Editing a nanobody against a Lysobacter prophage-family protein

The target is a Lysobacter protein annotated as an ATP-binding sugar transporter from a pro-phage family, and the sequence used here may be just one domain of it.

Target sequence: MTSPFENMDDVLFETLGVVARIERDGGHTVRSLIMVRDGVERLGEFQQVIGRARHVVARNSEWVFRRGDEVTLDGRTQSVETLVRDDGLINEAILHG

The site has two parts. One is the target's N-terminal helix, from P4 to L16, which mixes hydrophobic side chains (F5, M8, V11, L12, F13) with polar and acidic ones (N7, D9, D10, E14, T15). The other is a neighboring patch of strands, including M35, V57, R85 and I90 to E92, along with the loop residue D87.

The binder is a 123-residue nanobody. Starting sequence: QVQLVESGGGLVQAGGSLRLSCAASGRTSSIYVMGWFRQAPGKERESVAAIVLINGITHYADSVKGRFTISRDNSKNTVYLQMNSLKPEDTAVYYCAALSLGNYNIFDRKMYWGQGTQVTVSS

Predicted complex (target, then binder):
């Protein structure tokens, strides 16, 4: 059983994604196409911009992020700060470091 | 909202060709990917071809590579599926589909479908 979103999600990730190495607990690693969104505004209580962060998005069939996962792109490693969204098909996390 | 209208289906002999068209109207500026799906009797709907509208990159199912070509007319918000070397197993209802990205955010993606057009390939 395949939803049409999953088919189009594959097109999106194949087109817009970059290969990253994702590592958990020093042992579990995967290479997966993920989306990278740089400069995402962090909003405060009054909708003011208080900072900017890199977000990453993965297909749930490939990886569901959690705090402490290490994401390596182009030789730079950043850690997952928090998972911000998961709609059951794709998930988004904030990176720091 | 987005409306999709397909045309170009019909009956054709094996080895023949057809060209399908899909015209998009409505809020077309948010459409990121357009493509074609097909559903044969008794089978699940499957992807056939897709094109990313901003950069023209195309994707094809293995079963149609080398025979089908997807293309886009930027001035008309229309995509085409050129189907060559048709086989009886290509017989299906072909659906145009569009994926929109609201606010340039993959979590706001929405899928729109046309009504479908019948393609029948006789031996």
């Amino acid at each position: 059983m395949t939803s049409p979103f999953e088919n189009m999600d594959d097109v999106l990730f194949e087109t817009l994604g970059v290969v990253a190495r994702i590592e958990r607990d020093g042992g579990h690693t995967v290479r997966s196409l993920i989306m990278v969104r740089d400069g995402v505004e962090r909003l405060g209580e009054f909708q003011q911009v208080i900072g900017r962060a890199r977000h990453v998005v993965a297909r749930n069939s490939e990886w569901v992020f959690r705090r402490g996962d290490e994401v390596t792109l182009d030789g730079r490693t950043q850690s997952v700060e928090t998972l911000v969204r998961d709609d059951g098909l794709i998930n988004e996390a904030i990176l720091h470091g | 909202q987005v409306q999709l209208v397909e045309s170009g289906g019909g009956l054709v002999q094996a080895g023949g060709s057809l060209r399908l068209s899909c015209a998009a109207s409505g809020r077309t500026s948010s459409i990121y990917v357009m493509g074609w799906f097909r559903q044969a009797p008794g089978k699940e709907r499957e992807s056939v071809a897709a094109i990313v509208l901003i950069n023209g990159i195309t994707h094809y199912a293995d079963s149609v590579k080398g025979r089908f070509t997807i293309s886009r007319d930027n001035s008309k918000n229309t995509v085409y599926l050129q189907m060559n070397s048709l086989k009886p197993e290509d017989t299906a209802v072909y659906y145009c589909a569009a994926l929109s990205l609201g606010n340039y955010n993959i979590f706001d993606r929405k899928m729109y479908w046309g009504q479908g057009t019948q393609v029948t390939v006789s031996s």

Numbering is sequential along each chain and follows no antibody scheme. All structures and binding outcomes here are computational predictions, not experimental measurements. Each design makes one edit to the running best, which is initially the starting sequence.

1. R109→K changes a CDR3 arginine that forms salt bridges with the target's D9 and D87 and lies against its F5 and I90. The modelled interaction is about as strong as before, and the arginine stays. Lysine keeps the bridge to D9, gives up D87 and leans on the target's M8 and L12. The nanobody also shifts, bringing its V33 and F37 against the target's F5. A positive charge near D9, helped by the rearranged packing, may be enough to break even.

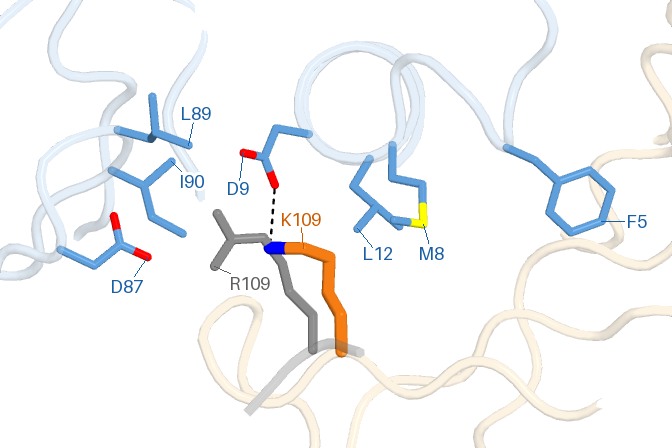
R109→K near the target's F5, D9, D87 and I90, with the old side chain in gray, the new one in orange and target residues in blue. Throughout, dashed lines are the polar contacts of just the one model drawn; only those that persist from model to model count as bonds in the text.

2. Y32→K replaces a CDR1 tyrosine that rests on the target's L12 and L16, toward the end of the helix. This design scores level with the running best and is not kept. The lysine makes no lasting contact with the target. Since the tyrosine's packing can go at no apparent cost, the ring probably contributes little overall.

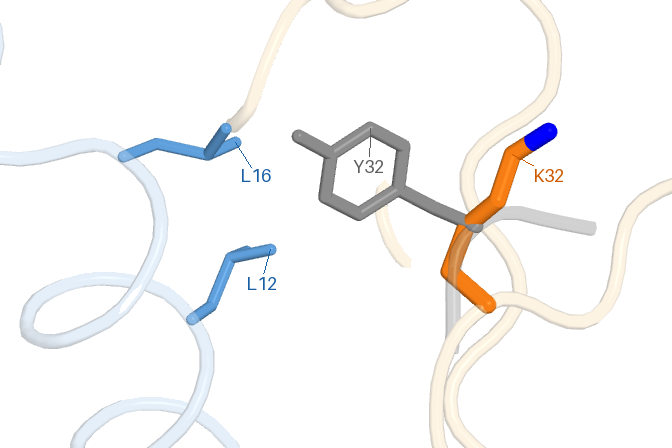
Y32→K shown with the target's L12 and L16.

3. R109→L puts a branched hydrocarbon in place of the arginine that pairs with the target's D9 and D87. The modelled interaction gets weaker, so the edit is dropped. No reliable binding arrangement emerges, leaving no new contacts to interpret. Leucine could in principle suit the target's F5 and I90, but it has nothing to offer the aspartates, which is the likely trouble.

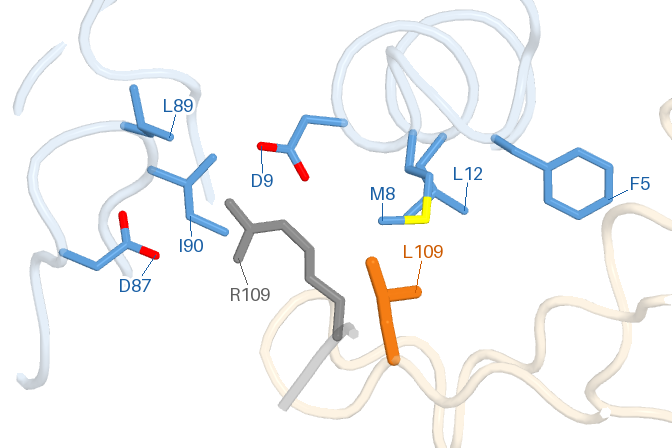
R109→L with the target's F5, D9, D87 and I90 around it.

4. R109→H tries an imidazole ring where the arginine reaches the target's D9, D87, F5 and I90. The design scores below the running best, which stands. The placement of the nanobody is again uncertain. Histidine is shorter than arginine or lysine and mostly uncharged at neutral pH, so being polar is presumably not enough here.

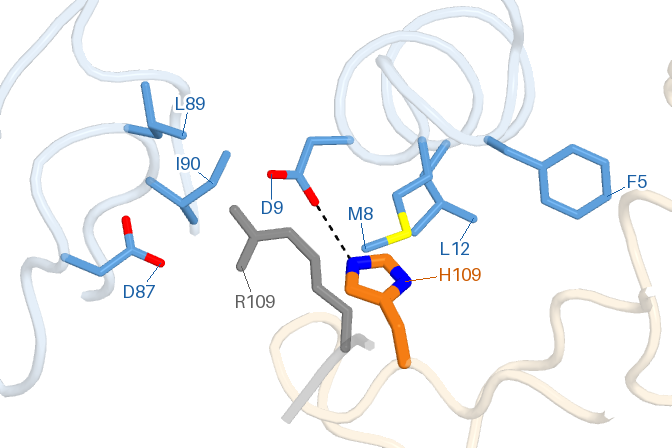
R109→H beside the target's D9 and D87, with F5 and I90 also drawn.

5. Y32→M swaps the tyrosine on the target's L12 and L16 for a flexible, nonpolar side chain. The modelled interaction gets stronger, and this becomes the running best. Methionine only grazes those leucines, while the binder's I57 in CDR2 picks up a contact with the target's T15. Direct packing at position 32 does not explain the gain. Perhaps a slimmer side chain lets the loops settle differently, without bringing lysine's charge next to a greasy surface.

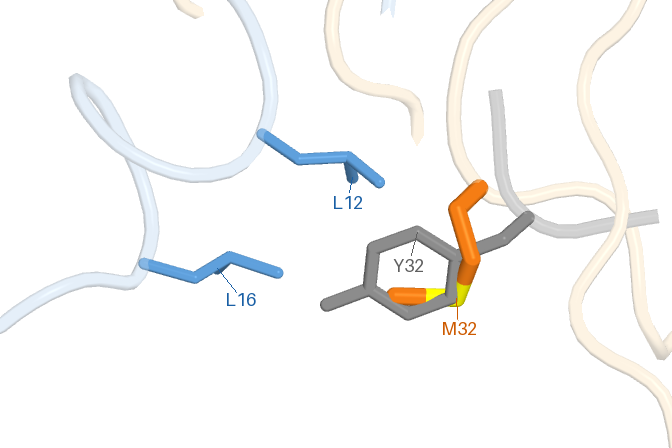
Y32→M next to the target's L12 and L16.

6. R109→V, made with M32 in place, substitutes a short, branched side chain for the arginine that bridges to the target's D9 and D87. Predicted binding weakens, and arginine is retained. Valine has no consistent contact with the target, and the pose moves. The binder's V33 and F37 turn to the target's F5, while its V33 leaves V11 and its I57 leaves T15. Valine seems to lack both the reach and the charge to hold this part of CDR3 on the site.

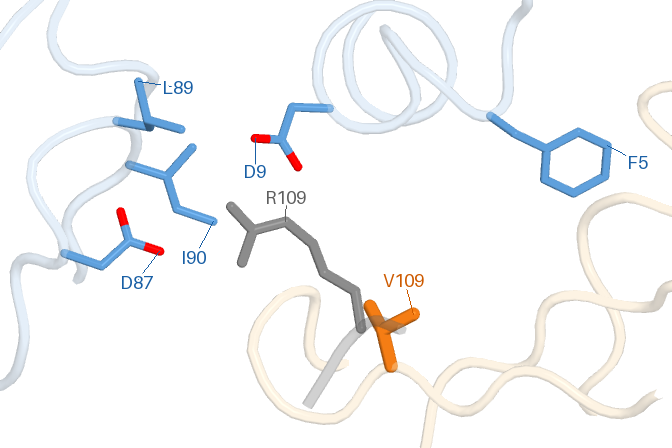
R109→V shown with the target's F5, D9, D87 and I90.

7. R109→H is now tested in the M32 background, where the arginine still pairs with the target's D9 and D87 and packs against F5 and I90. It scores far below the running best and is discarded. The model settles on no trustworthy pose. Whatever M32 contributes, it apparently cannot make up for the missing positive charge.

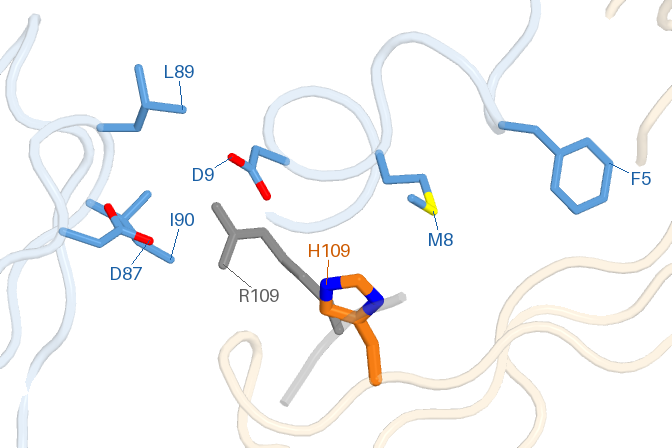
R109→H in the M32 background, near the target's F5, D9, D87 and I90.

8. R109→K also goes into the M32 background, replacing the same arginine between the target's D9 and D87. The modelled interaction is essentially unchanged, so the running best stays. Lysine bridges to D9 only, and the nanobody shifts. Its F37 moves from the target's P4 to F5, and its contacts from V33 to V11 and from I57 to T15 disappear. Lysine has now tied twice without D87, which suggests that the charge pairing with D9 is the more important part of arginine's job.

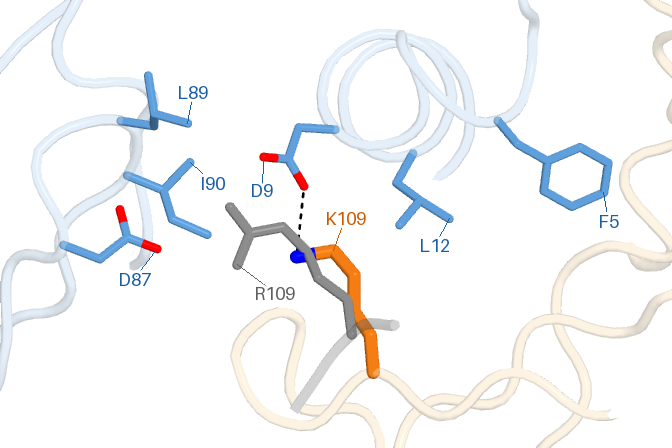
R109→K in the M32 background, with the target's D9, L12, D87 and I90.

9. R109→M offers a long, unbranched, neutral side chain in place of the arginine touching the target's F5, D9, D87 and I90. The modelled interaction gets much weaker, and the edit is left behind. No dependable pose is found. This is a useful comparison, because methionine resembles lysine in shape and flexibility. The gap between them points to charge as the deciding property.

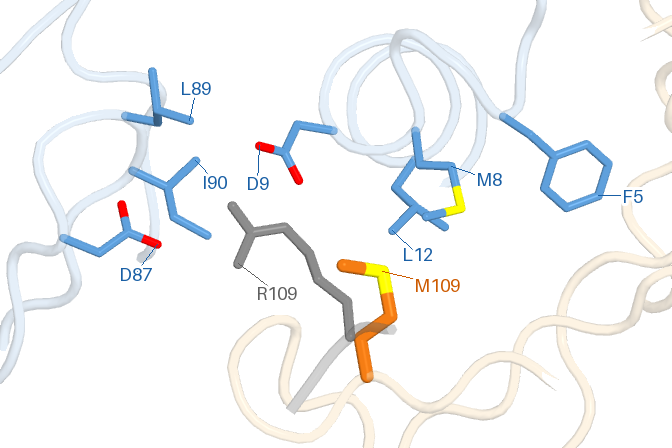
R109→M among the target's F5, M8, D9, D87 and I90.

10. I106→L moves the branch point of a CDR3 side chain that sits between helix and strands, against the target's L12, F13, V57 and I90. The design scores above the running best and takes its place. Leucine keeps the target's V57 and reaches its M35, while letting go of L12, F13 and I90. The gain therefore does not come from touching more of the target. Branching farther from the backbone may fit the hydrophobic strand surface better or ease strain in the loop.

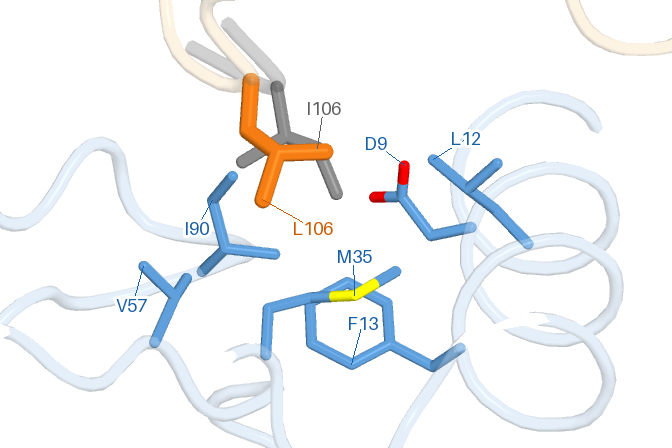
I106→L with the target's L12, F13, M35, V57 and I90.

11. V52→S puts a small hydroxyl side chain in CDR2, where valine packs against the target's T15. The modelled interaction strengthens, and S52 is carried forward with M32 and L106. Serine forms a hydrogen bond to T15. The binder's I54 now packs on T15 in place of its I57, and its M32 settles onto the target's L12 and L16. The binder's S47 loses a hydrogen bond to N7, and its A50 comes off V11. A small polar partner probably suits the threonine's hydroxyl while leaving room for neighboring residues to close in.

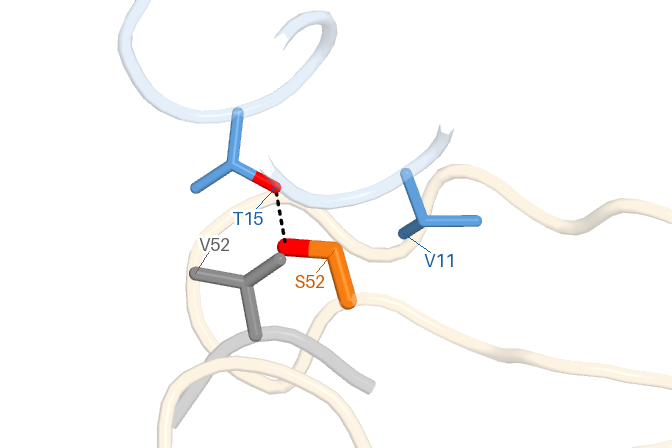
V52→S beside the target's V11 and T15.

12. G35→F adds an aromatic ring at the end of CDR1, where glycine only brushes the target's M8. This design scores far below the running best, so glycine remains. The phenylalanine does pack against the target's M8 and V11, and the binder's I54 gains L16. However, the binder's V33 loses M8 and L12, and its M32 loses L16. The space above the glycine is probably needed by the helix itself, and filling it displaces packing that was already useful.

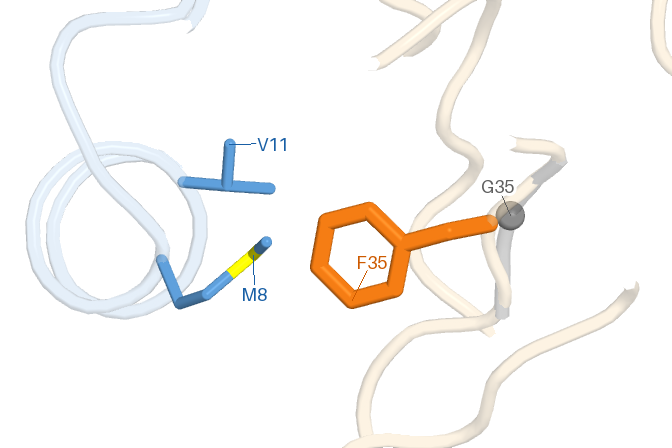
G35→F near the target's M8 and V11, with the old binder laid onto the new pose.

13. L99→M alters a CDR3 leucine that sits on the helix's hydrophobic face, touching the target's F5, M8 and L12. The modelled interaction gets weaker, and leucine is kept. Methionine touches the very same residues, so the contacts do not account for the loss. Leucine's branched, less flexible shape may simply fill this spot more snugly.

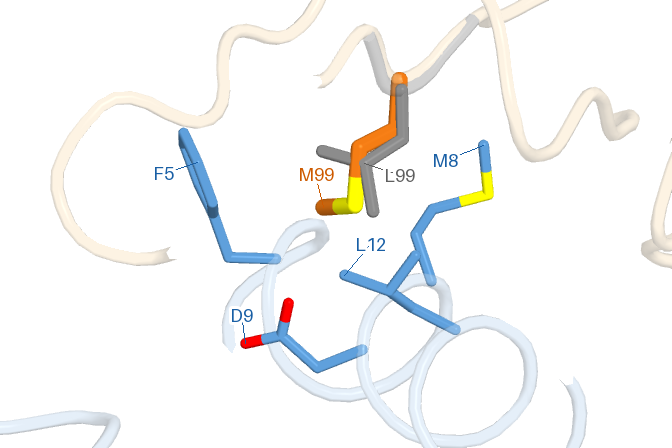
L99→M against the target's F5, M8 and L12.

14. M111→F brings a rigid ring to the CDR3 position where methionine covers the target's P4, F5 and M8. The result scores below the running best and is set aside. Phenylalanine keeps F5 and M8 but loses P4. The binder makes some gains, with S47 hydrogen bonding to N7, A97 meeting M8 and W113 meeting F5. Against that, its L99 and R109 both come off the target's F5, and R109 no longer packs on D9. The bulkier ring likely disturbs the way CDR3 wraps the start of the helix.

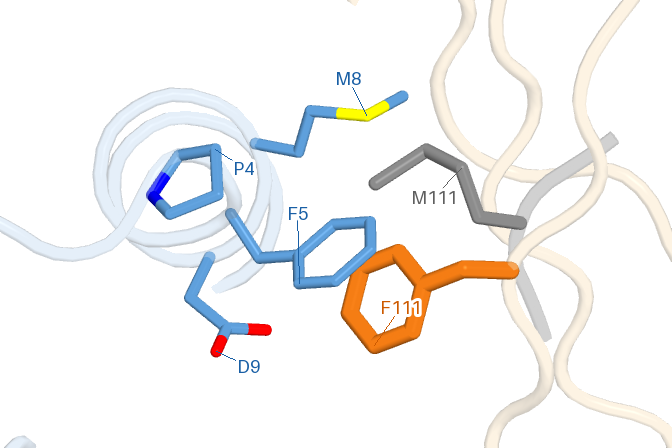
M111→F with the target's P4, F5, M8 and D9.

15. S52→T adds a methyl group to the CDR2 serine that hydrogen bonds with the target's T15. The modelled interaction becomes much weaker, and serine stays. Threonine keeps the hydrogen bond and also packs on T15, but the whole pose shifts. The binder's S47 and A50 move onto the target's F5, its M32 leaves L12 and L16, and its F37 leaves P4. Threonine and valine both branch right next to the backbone and both score below serine, so small size may matter at least as much as the hydroxyl.

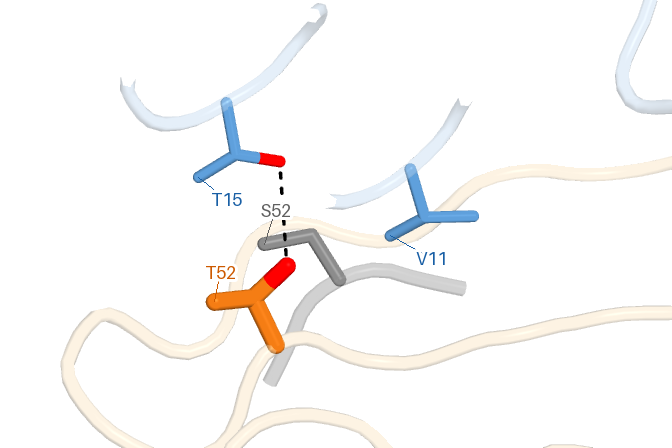
S52→T next to the target's V11 and T15.

16. N55→T changes a CDR2 asparagine that hydrogen bonds to the backbone of the target's E14 and lies against T15. The computed interaction holds steady, and the running best is unchanged. Threonine keeps the T15 contact without the hydrogen bond. That bond seems to add little, perhaps because water can replace it at the rim of the interface.

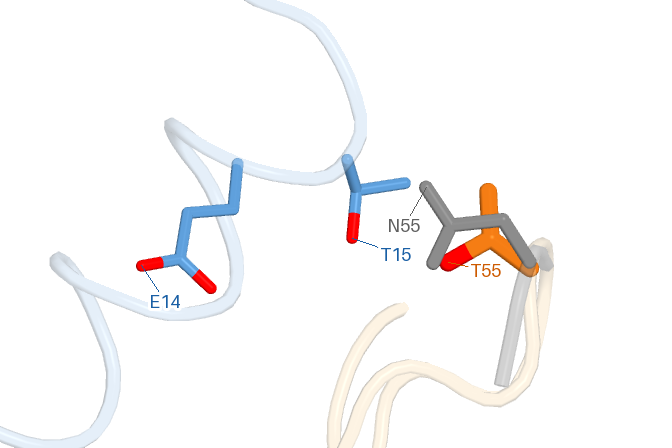
N55→T beside the target's E14 and T15.

The best design overall is the one from design 11, carrying Y32→M, V52→S and I106→L. It scores far above the starting nanobody in predicted binding, and its interface is modelled with confidence.

Final sequence: QVQLVESGGGLVQAGGSLRLSCAASGRTSSIMVMGWFRQAPGKERESVAAISLINGITHYADSVKGRFTISRDNSKNTVYLQMNSLKPEDTAVYYCAALSLGNYNLFDRKMYWGQGTQVTVSS

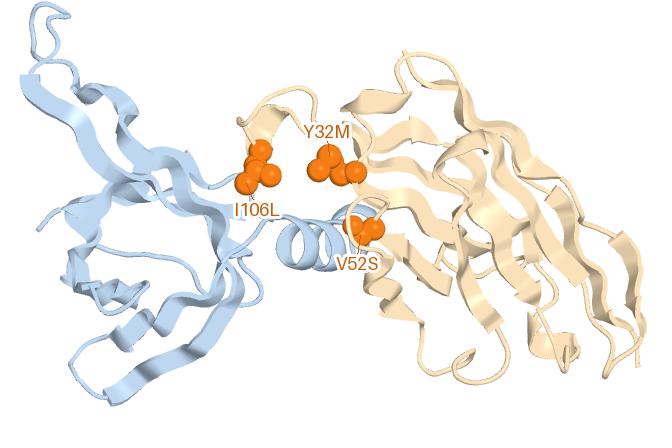
The final complex, with the target in pale blue, the binder in pale orange and the side chains that differ from the start as orange spheres.

The predictions favor a binder that covers the helix's hydrophobic face with moderately sized nonpolar side chains. The binder's L99 and M111 take the target's P4, F5, M8 and L12 between them, supported by its V33, F37 and W113, while M32 lies on L12 and L16. On the strand patch, leucine is preferred to isoleucine at binder position 106, facing the target's M35 and V57. The binder's F107 spans R85, D87 and I90 to E92, though it is never varied here.

For the polar parts of the site, the predictions favor a long, positively charged side chain at binder position 109 to meet the target's D9. Arginine also reaches D87, but lysine does about as well. Position 52 does best with a small serine bonding to the target's T15, while position 55 accepts asparagine or threonine. The things to avoid are a neutral residue at 109, a branched one at 52, methionine at 99, and an aromatic ring at 35 or 111, where new contacts come at the expense of the surrounding fit.